Sequence variants of a minibinder against a Robinsoniella HTH dtxR-type domain-containing protein

The target is an HTH dtxR-type domain-containing protein from Robinsoniella.

Target sequence: MNRNDKNTDCKLTGKQYEYLQVLHKHLLNKERPGLRRLGEELSVNASTLSRFYGECVSKSILTEEYEFTPFGEDLLKDYRCKLAEISLWLQKEGMDSIRAEDQARCIIEACSEDVVQILRRLGILHRACDSLKASDKHVQTFNGRKLSDYLAVGDYDISFTFYREKDRIPGRISMANQAFRHPGNMICRKRDGYLELTALDVEMPVSHMADVSLRGRMQTMKYSEDGICKLARIKNNKVRIPLSAITFTYIQESNILQGTVLLTMTCNEEEAGMPESTAILVLYI

Starting binder sequence: MEEEEKRFPEPLRKAAEFVLYAGELLLRIMYEDFGRYLDDEELVEVYVAVMMQQTRRRVERMTPEERERFIRFARRFLRRVMRRIRAEE

Computed backbone of the complex, before any changes:
């Protein structure tokens, strides 16, 4: 079992975060009020604060001098980010700002961390869709090199699926879909953004569409960019597909930004012509 | 009709081959995701636009007349696929 501090449950209540935020504010102003003064400001007993800050010292959130450790700074920063993102999302859905912030605190306190991260991801994607939604266009299709016009630069966990033709039933999910770790990682940049997939080091038959050999030693995946077959860069079981190869489609009523890219088998001079099987990689944002 | 497009000049022919190869699969996938929001003609037009993007280098080399022929071909093919999908329902 992993014993580092990040595996420890540091779930704090909204009030406990308030205690930390007030302390942090004073420290930024180079003030060191006593616990009685802080208690008066927070409307709590000094003994309550003493006990709580002591617990923060034992959890490495604070030093014994009641200064924030790097971990404590990150914890507080992460909380403020979560609160702002969820609150903004709720406001965009029509909730007034005061109630949105209060409900965001309730969500963060009541839900496990993984649920909160799922909700943040949905709120981030919803915000991206807001800029697409503001367009008068019912449908928008664009190349992934323009993705940063609509989605903030950064790293994203991205849902994806490999599709291929199977037994005269087109559109079926490819068995190759199980050969990659889910979710994928998408790096949105102004230039040279990419999708990164982590291949699982498994034995997969190479008899299907795409002809993607996901056994480490083959490392042969090709994608179509602007009608040109290109070799995907592979390193340490990671496959990178540039966003410029991905076509994004947004349909206003769906509120889903979908990316597609054609994967083809590696053209090998020892193998016959163009591949007869193709996989389409679909991204859901 | 699949063979008729093999007589098109390059770059139109290569773009048409892409439509024949991948267009049905793309339309079927997107019908699963978007069919409840768009009528059949809207779906067809979306995937003509997707085809244009995914063959952009070839489309850029087409004359205006060749682009018009490509779009008509893609529409005709995708409308046939859409009819097949509806018949399967």
């Amino acid at each position: 079992m992993n014993r580092n501090d990040k595996n420890t449950d540091c779930k704090l209540t909204g009030k406990q975060y308030e205690y930390l935020q007030v302390l942090h504010k004073h420290l930024l102003n180079k003030e060191r009020p006593g616990l009685r003064r802080l208690g008066e400001e927070l409307s709590v007993n000094a003994s309550t604060l003493s006990r709580f800050y002591g617990e923060c010292v034992s959890k490495s959130i604070l030093t014994e001098e009641y200064e924030f450790t790097p971990f404590g700074e990150d914890l507080l920063k992460d909380y403020r980010c979560k609160l702002a993102e969820i609150s903004l999302w709720l406001q965009k859905e029509g909730m007034d700002s005061i109630r949105a912030e209060d409900q965001a605190r309730c969500i963060i306190e009541a839900c496990s961390e993984d649920v909160v991260q799922i909700l943040r991801r949905l709120g981030i994607l919803h915000r991206a869709c807001d800029s697409l939604k503001a367009s008068d266009k019912h449908v928008q299709t664009f190349n992934g090199r323009k993705l940063s016009d609509y989605l903030a630069v950064g790293d994203y966990d991205i849902s994806f699926t490999f599709y291929r033709e199977k037994d005269r039933i087109p559109g079926r999910i490819s068995m190759a879909n199980q050969a990659f770790r889910h979710p994928g990682n998408m790096i949105c940049r102004k230039r040279d953004g990419y999708l990164e997939l982590t291949a699982l080091d498994v034995e997969m038959p190479v008899s299907h569409m795409a002809d993607v050999s996901l056994r480490g030693r083959m490392q042969t995946m090709k994608y179509s960019e602007d009608g040109i077959c290109k070799l995907a860069r592979i390193k340490n079981n990671k496959v990178r597909i540039p966003l410029s190869a991905i076509t994004f489609t947004y349909i206003q009523e769906s509120n889903i930004l979908q990316g597609t890219v054609l994967l083809t088998m590696t053209c090998n001079e020892e193998e016959a012509g163009m591949p007869e099987s193709t996989a389409i990689l679909v991204l859901y944002i | 009709m699949e063979e008729e497009e093999k007589r098109f000049p390059e770059p139109l022919r290569k773009a048409a081959e892409f439509v024949l190869y991948a267009g049905e699969l793309l339309l079927r996938i997107m019908y699963e995701d978007f069919g409840r929001y768009l009528d059949d003609e809207e779906l067809v037009e979306v995937y003509v636009a997707v085809m244009m993007q995914q063959t952009r280098r070839r489309v850029e080399r087409m004359t205006p007349e060749e682009r018009e022929r490509f779009i008509r071909f893609a529409r005709r093919f995708l409308r046939r696929v859409m009819r097949r999908i509806r018949a399967e329902e």

Nothing here rests on measurement; every structure and every effect on binding is predicted.

Variant 1 takes the starting binder as its template and makes two mutations, L to Q at position 26 in helix 2 and V to A at position 46 in helix 3. L26 rests against the target's strand residues T260 and I280, and V46 against target V139. There is reason to expect that the pair makes binding much stronger. Q26 keeps the contact with I280 and hydrogen bonds to T260, while A46 only grazes target V139 and T141. An amide may suit the threonine hydroxyl better than leucine does, and alanine may let helix 3 settle more comfortably, but the two effects cannot be separated. This variant becomes the template.

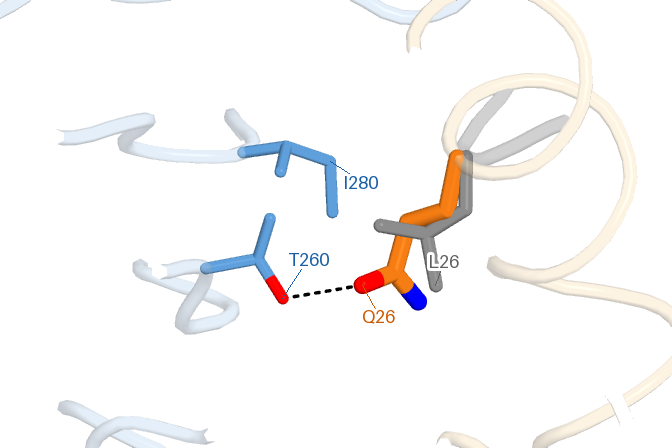
L to Q at position 26, with the old side chain in gray, the new one in orange, and target T260 and I280 in blue. Here and below, any dashes link polar atoms that lie close in one sampled model; the discussion ignores those that don't recur across predictions.

Variant 2 combines E to H at position 32 with F to Y at position 34, both in helix 2. E32 has no lasting contact with the target, whereas F34 lies among target I251, S254, I256 and Q258. When these mutations are applied, binding should weaken sharply. H32 reaches target P170, and Y34 trades packing against I256 for a hydrogen bond to its backbone. Binder Q26 also loses its bond to T260. The added hydroxyl may fit poorly in a site that accommodates phenylalanine, although the histidine could share the blame. Neither mutation is kept.

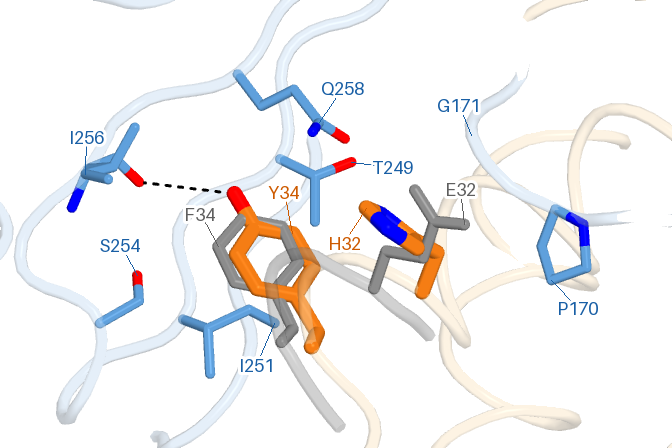
F to Y at position 34 and E to H at position 32, with target residues including P170, I251, S254, I256 and Q258.

Variant 3 changes A to G at position 46, removing the methyl group that brushes target V139 and T141. In predicted binding, the template has a large advantage over this variant and is retained. The variant cannot be placed reliably on the target, so there are no new contacts to interpret. Glycine's flexibility may destabilize helix 3 at a point where it faces the target.

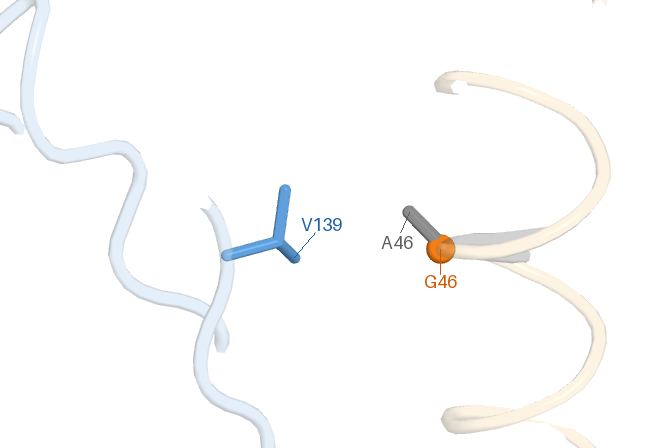
A to G at position 46, beside target V139.

Variant 4 changes I to L at position 29 in helix 2, where isoleucine sits against the target's strand residues Y163, I280 and V282. The mutation can be expected to make binding much weaker. L29 still touches Y163 and I280 but loses V282. Salt bridges appear from binder E24 to target R168 and from binder R57 to target D226, though R57 also nears the like-charged target K230. Since the two side chains are equal in size, this hydrophobic patch probably selects for shape. I29 stays.

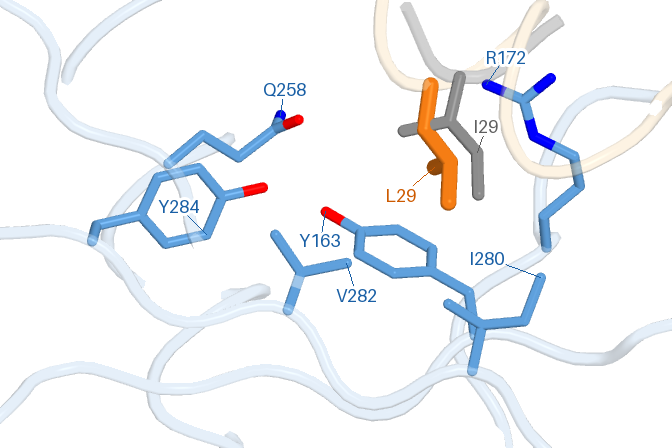
I to L at position 29, with target residues including Y163, I280 and V282.

Variant 5 changes Y to Q at position 37, at the end of helix 2, where the ring contacts target I251 and the loop residues E253 and S254. With this mutation, the hold on the target should weaken greatly. Q37 stays against the loop and hydrogen bonds to the S254 backbone but no longer reaches I251. Elsewhere, binder Q26 loses its bond to T260, and binder R57 again approaches target K230. The cost may come from these wider shifts as much as from the missing ring. The template is unchanged.

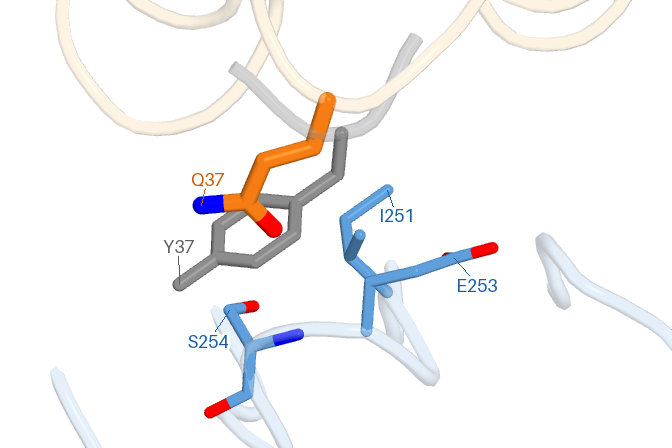
Y to Q at position 37, with target I251, E253 and S254.

Variant 6 pairs R to M at position 28 with I to L at position 29 in helix 2. R28 makes no persistent contact, and I29 touches target Y163, I280 and V282. Set against the template, the pair is at a large disadvantage in modelled binding and is dropped. M28 meets target P170, while L29 keeps only Y163. Leucine alone is damaging in variant 4, so it is the likely cause here, and the methionine contact does not rescue it.

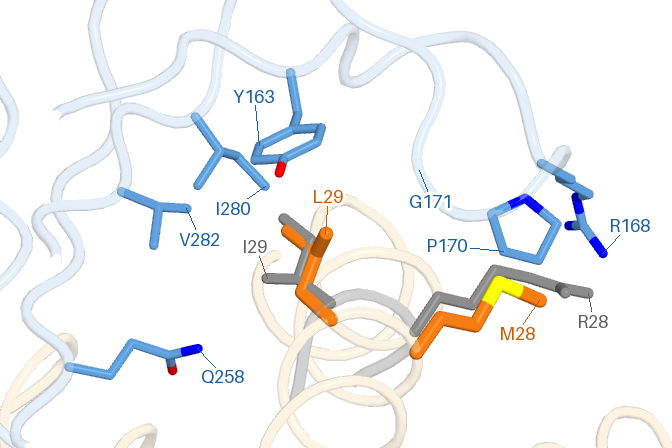
I to L at position 29 and R to M at position 28, with target residues including Y163, P170, I280 and V282.

Variant 7 carries Q to F at position 26 and F to N at position 34. Q26 hydrogen bonds to target T260 and touches I280, and F34 contacts target I251, S254, I256 and Q258. There is reason to expect far weaker binding from this combination. F26 lies against T260 and I280 without the hydrogen bond, N34 retains only I251, and binder Q54 switches its hydrogen bond from target T260 to T247. Both the lost bonds to T260 and the reduced packing at position 34 are plausible causes. The template stands.

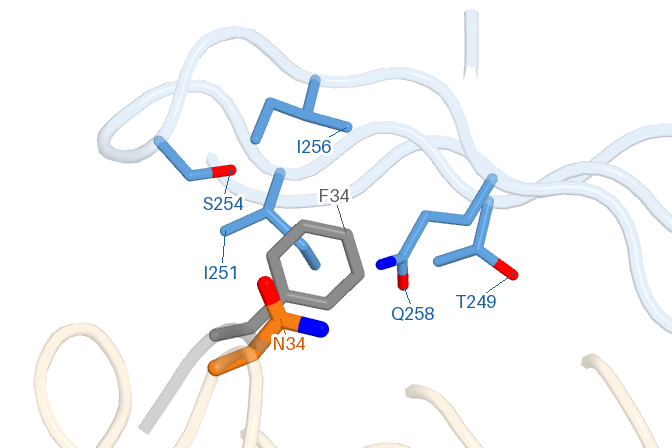
F to N at position 34, with target T249, I251, S254, I256 and Q258.

Variant 8 changes R to M at position 56 in helix 3. The arginine lies against target D226 and forms a salt bridge with it, but is also near the positive target R145. When the mutation is applied, binding should weaken. M56 hardly reaches D226, binder R57 loses its backbone hydrogen bond to that residue, and binder F18 parts from target L262. The salt bridge seems to be worth more than relief from the nearby like charge. R56 is retained.

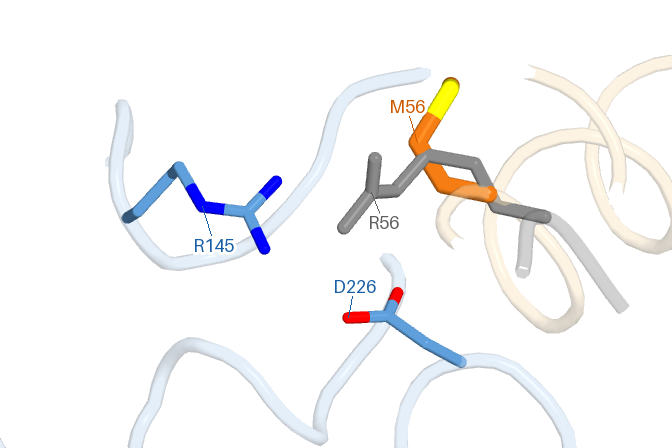
R to M at position 56, with target R145 and D226.

Variant 9 changes I to Y at position 29, over the patch formed by target Y163, I280 and V282. The computed comparison strongly favors the template, which remains in place. No dependable bound arrangement emerges for the variant. A bulky ring with a polar tip probably does not fit a site where even leucine fares badly.

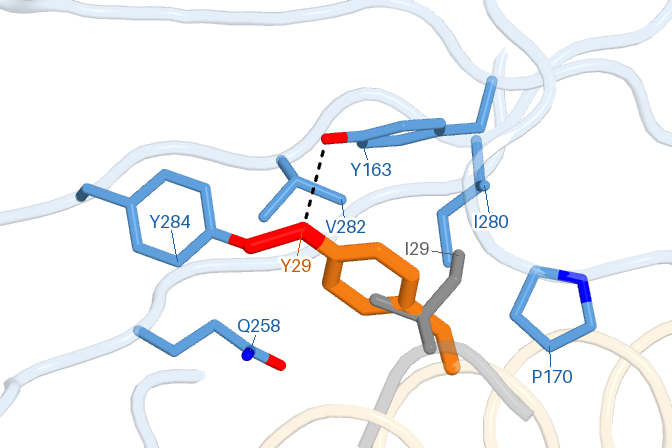
I to Y at position 29, with target residues including Y163, I280, V282 and Y284.

Variant 10 combines E to V at position 5 in helix 1 with R to F at position 58 in helix 3. E5 has no stable contact, and R58 hydrogen bonds to the backbone of target G227. These mutations are expected to make binding stronger. F58 lies against G227 and I228, while V5 still has no regular partner on the target. Binder A22 gains contact with target L262, although Q26 loses its bond to T260. Covering a glycine and an isoleucine with a flat nonpolar ring is the likelier explanation, but a contribution from position 5 cannot be excluded. Both mutations enter the template.

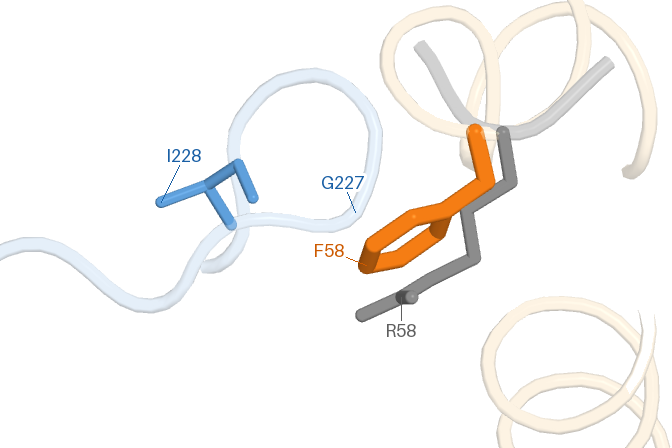
R to F at position 58, with target G227 and I228.

Variant 11 changes Y to K at position 21 in helix 2, where tyrosine leans on target T278. With lysine in place, contact with the target should strengthen. K21 touches target L262 as well as T278, binder Q26 regains its bond to T260, and binder F34 again meets target I256. No salt bridge appears, so the benefit may come from the flexible hydrocarbon part of lysine fitting along the strands. The mutation is carried forward.

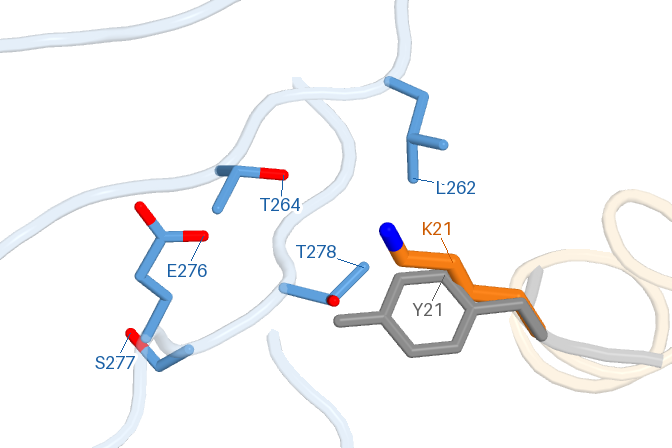
Y to K at position 21, with target residues including L262, E276 and T278.

Variant 12 changes Y to G at position 47, a helix 3 site with no sustained target contact. Against the template, the advantage in predicted binding goes to the variant. G47 does not engage the target either, but binder Q26 shifts its packing from I280 to T260, and binder Q54 gains a hydrogen bond to the T260 backbone. Removing the ring may allow the helices to reseat, though the contacts offer no direct explanation and glycine usually costs helix stability. This variant becomes the template.

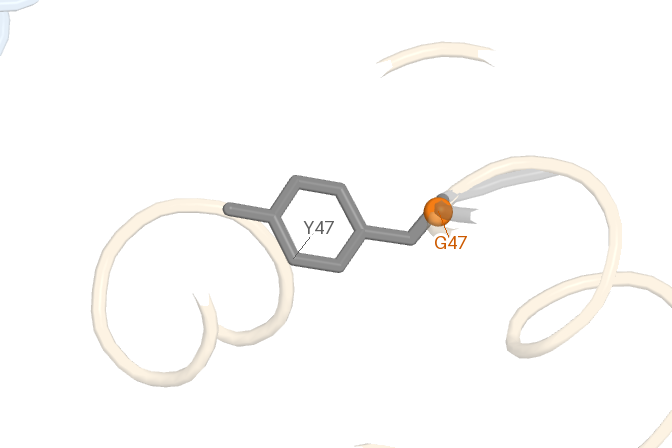
Y to G at position 47, with no target residue near enough to be drawn.

Variant 13 carries V to L at position 50 and R to Q at position 57 in helix 3. V50 touches target T247, and R57 lies along target D226 and I228, with a hydrogen bond between its backbone and that of D226. There is reason to expect that the pair makes binding neither appreciably stronger nor weaker. L50 and Q57 reproduce these contacts, which suggests that they require neither valine's exact size nor arginine's charge. The template is kept.

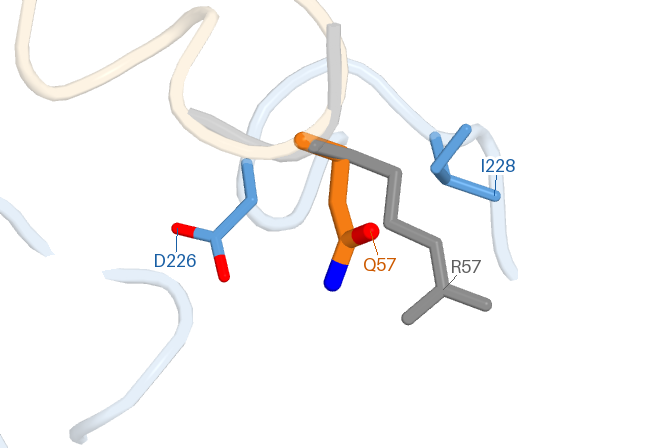
R to Q at position 57, with target D226 and I228.

Variant 14 carries L to A at position 25 and Y to N at position 37 in helix 2. L25 contacts target Y163, R164, E165 and I280, and Y37 contacts target I251, E253 and S254. When both are applied, binding should persist about unchanged. A25 keeps only E165 and N37 only S254, while binder E24 and R28 come to rest on target P170. These new contacts may compensate, but they do not clearly explain why losing Y37 is tolerated here and costly in variant 5. The mutations are not adopted.

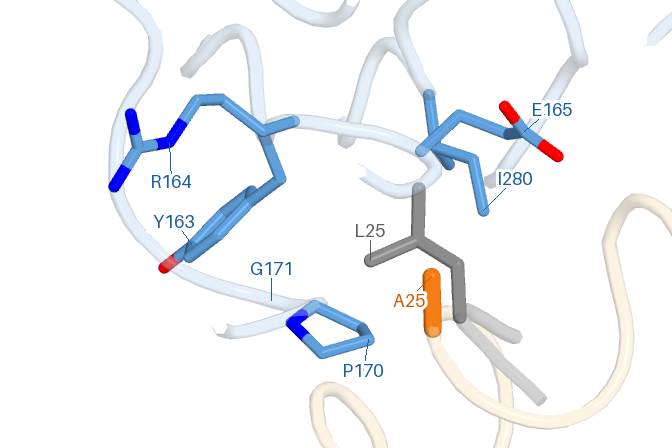
L to A at position 25, with target residues including Y163, R164, E165 and I280.

The best design overall is variant 12, which is predicted to bind far better than the starting binder. It carries E to V at position 5, Y to K at position 21, L to Q at position 26, V to A at position 46, Y to G at position 47 and R to F at position 58.

Final binder sequence: MEEEVKRFPEPLRKAAEFVLKAGELQLRIMYEDFGRYLDDEELVEAGVAVMMQQTRRFVERMTPEERERFIRFARRFLRRVMRRIRAEE

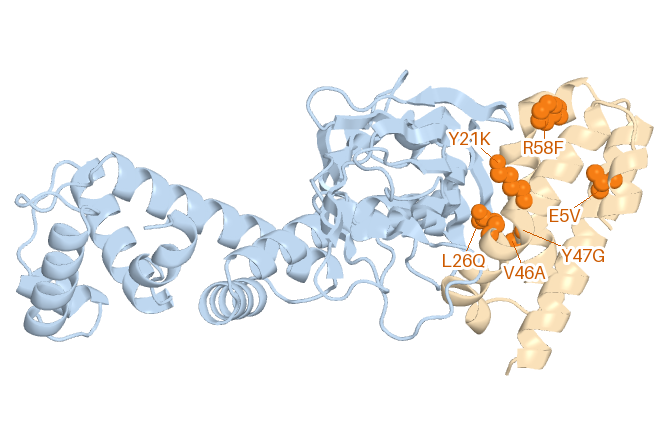
The final complex, with the target in pale blue, the binder in pale orange and the side chains that differ from the start as orange spheres.

The predictions favor a binder that lays helices 2 and 3 across the target's strands and adjoining loops. On helix 2, they favor isoleucine at position 29 against target Y163, I280 and V282, and lysine over tyrosine at position 21 beside target L262 and T278. Paired mutations also support phenylalanine at position 34 near target I251 and I256, and glutamine at position 26, which joins binder Q54 in hydrogen bonding to target T260. On helix 3, they favor arginine at position 56 for its salt bridge with target D226 and, with less direct support, alanine at position 46 and phenylalanine at position 58 over target G227 and I228. Glycine is preferred to tyrosine at position 47, outside the contact surface.

Binder positions 25, 50 and 57 appear more tolerant in the combinations tried, and position 37 gives mixed results. The predictions argue against leucine or tyrosine at position 29, glutamine at position 37, glycine at position 46, methionine at position 56 and, less certainly, phenylalanine at position 26 or a more polar side chain at position 34.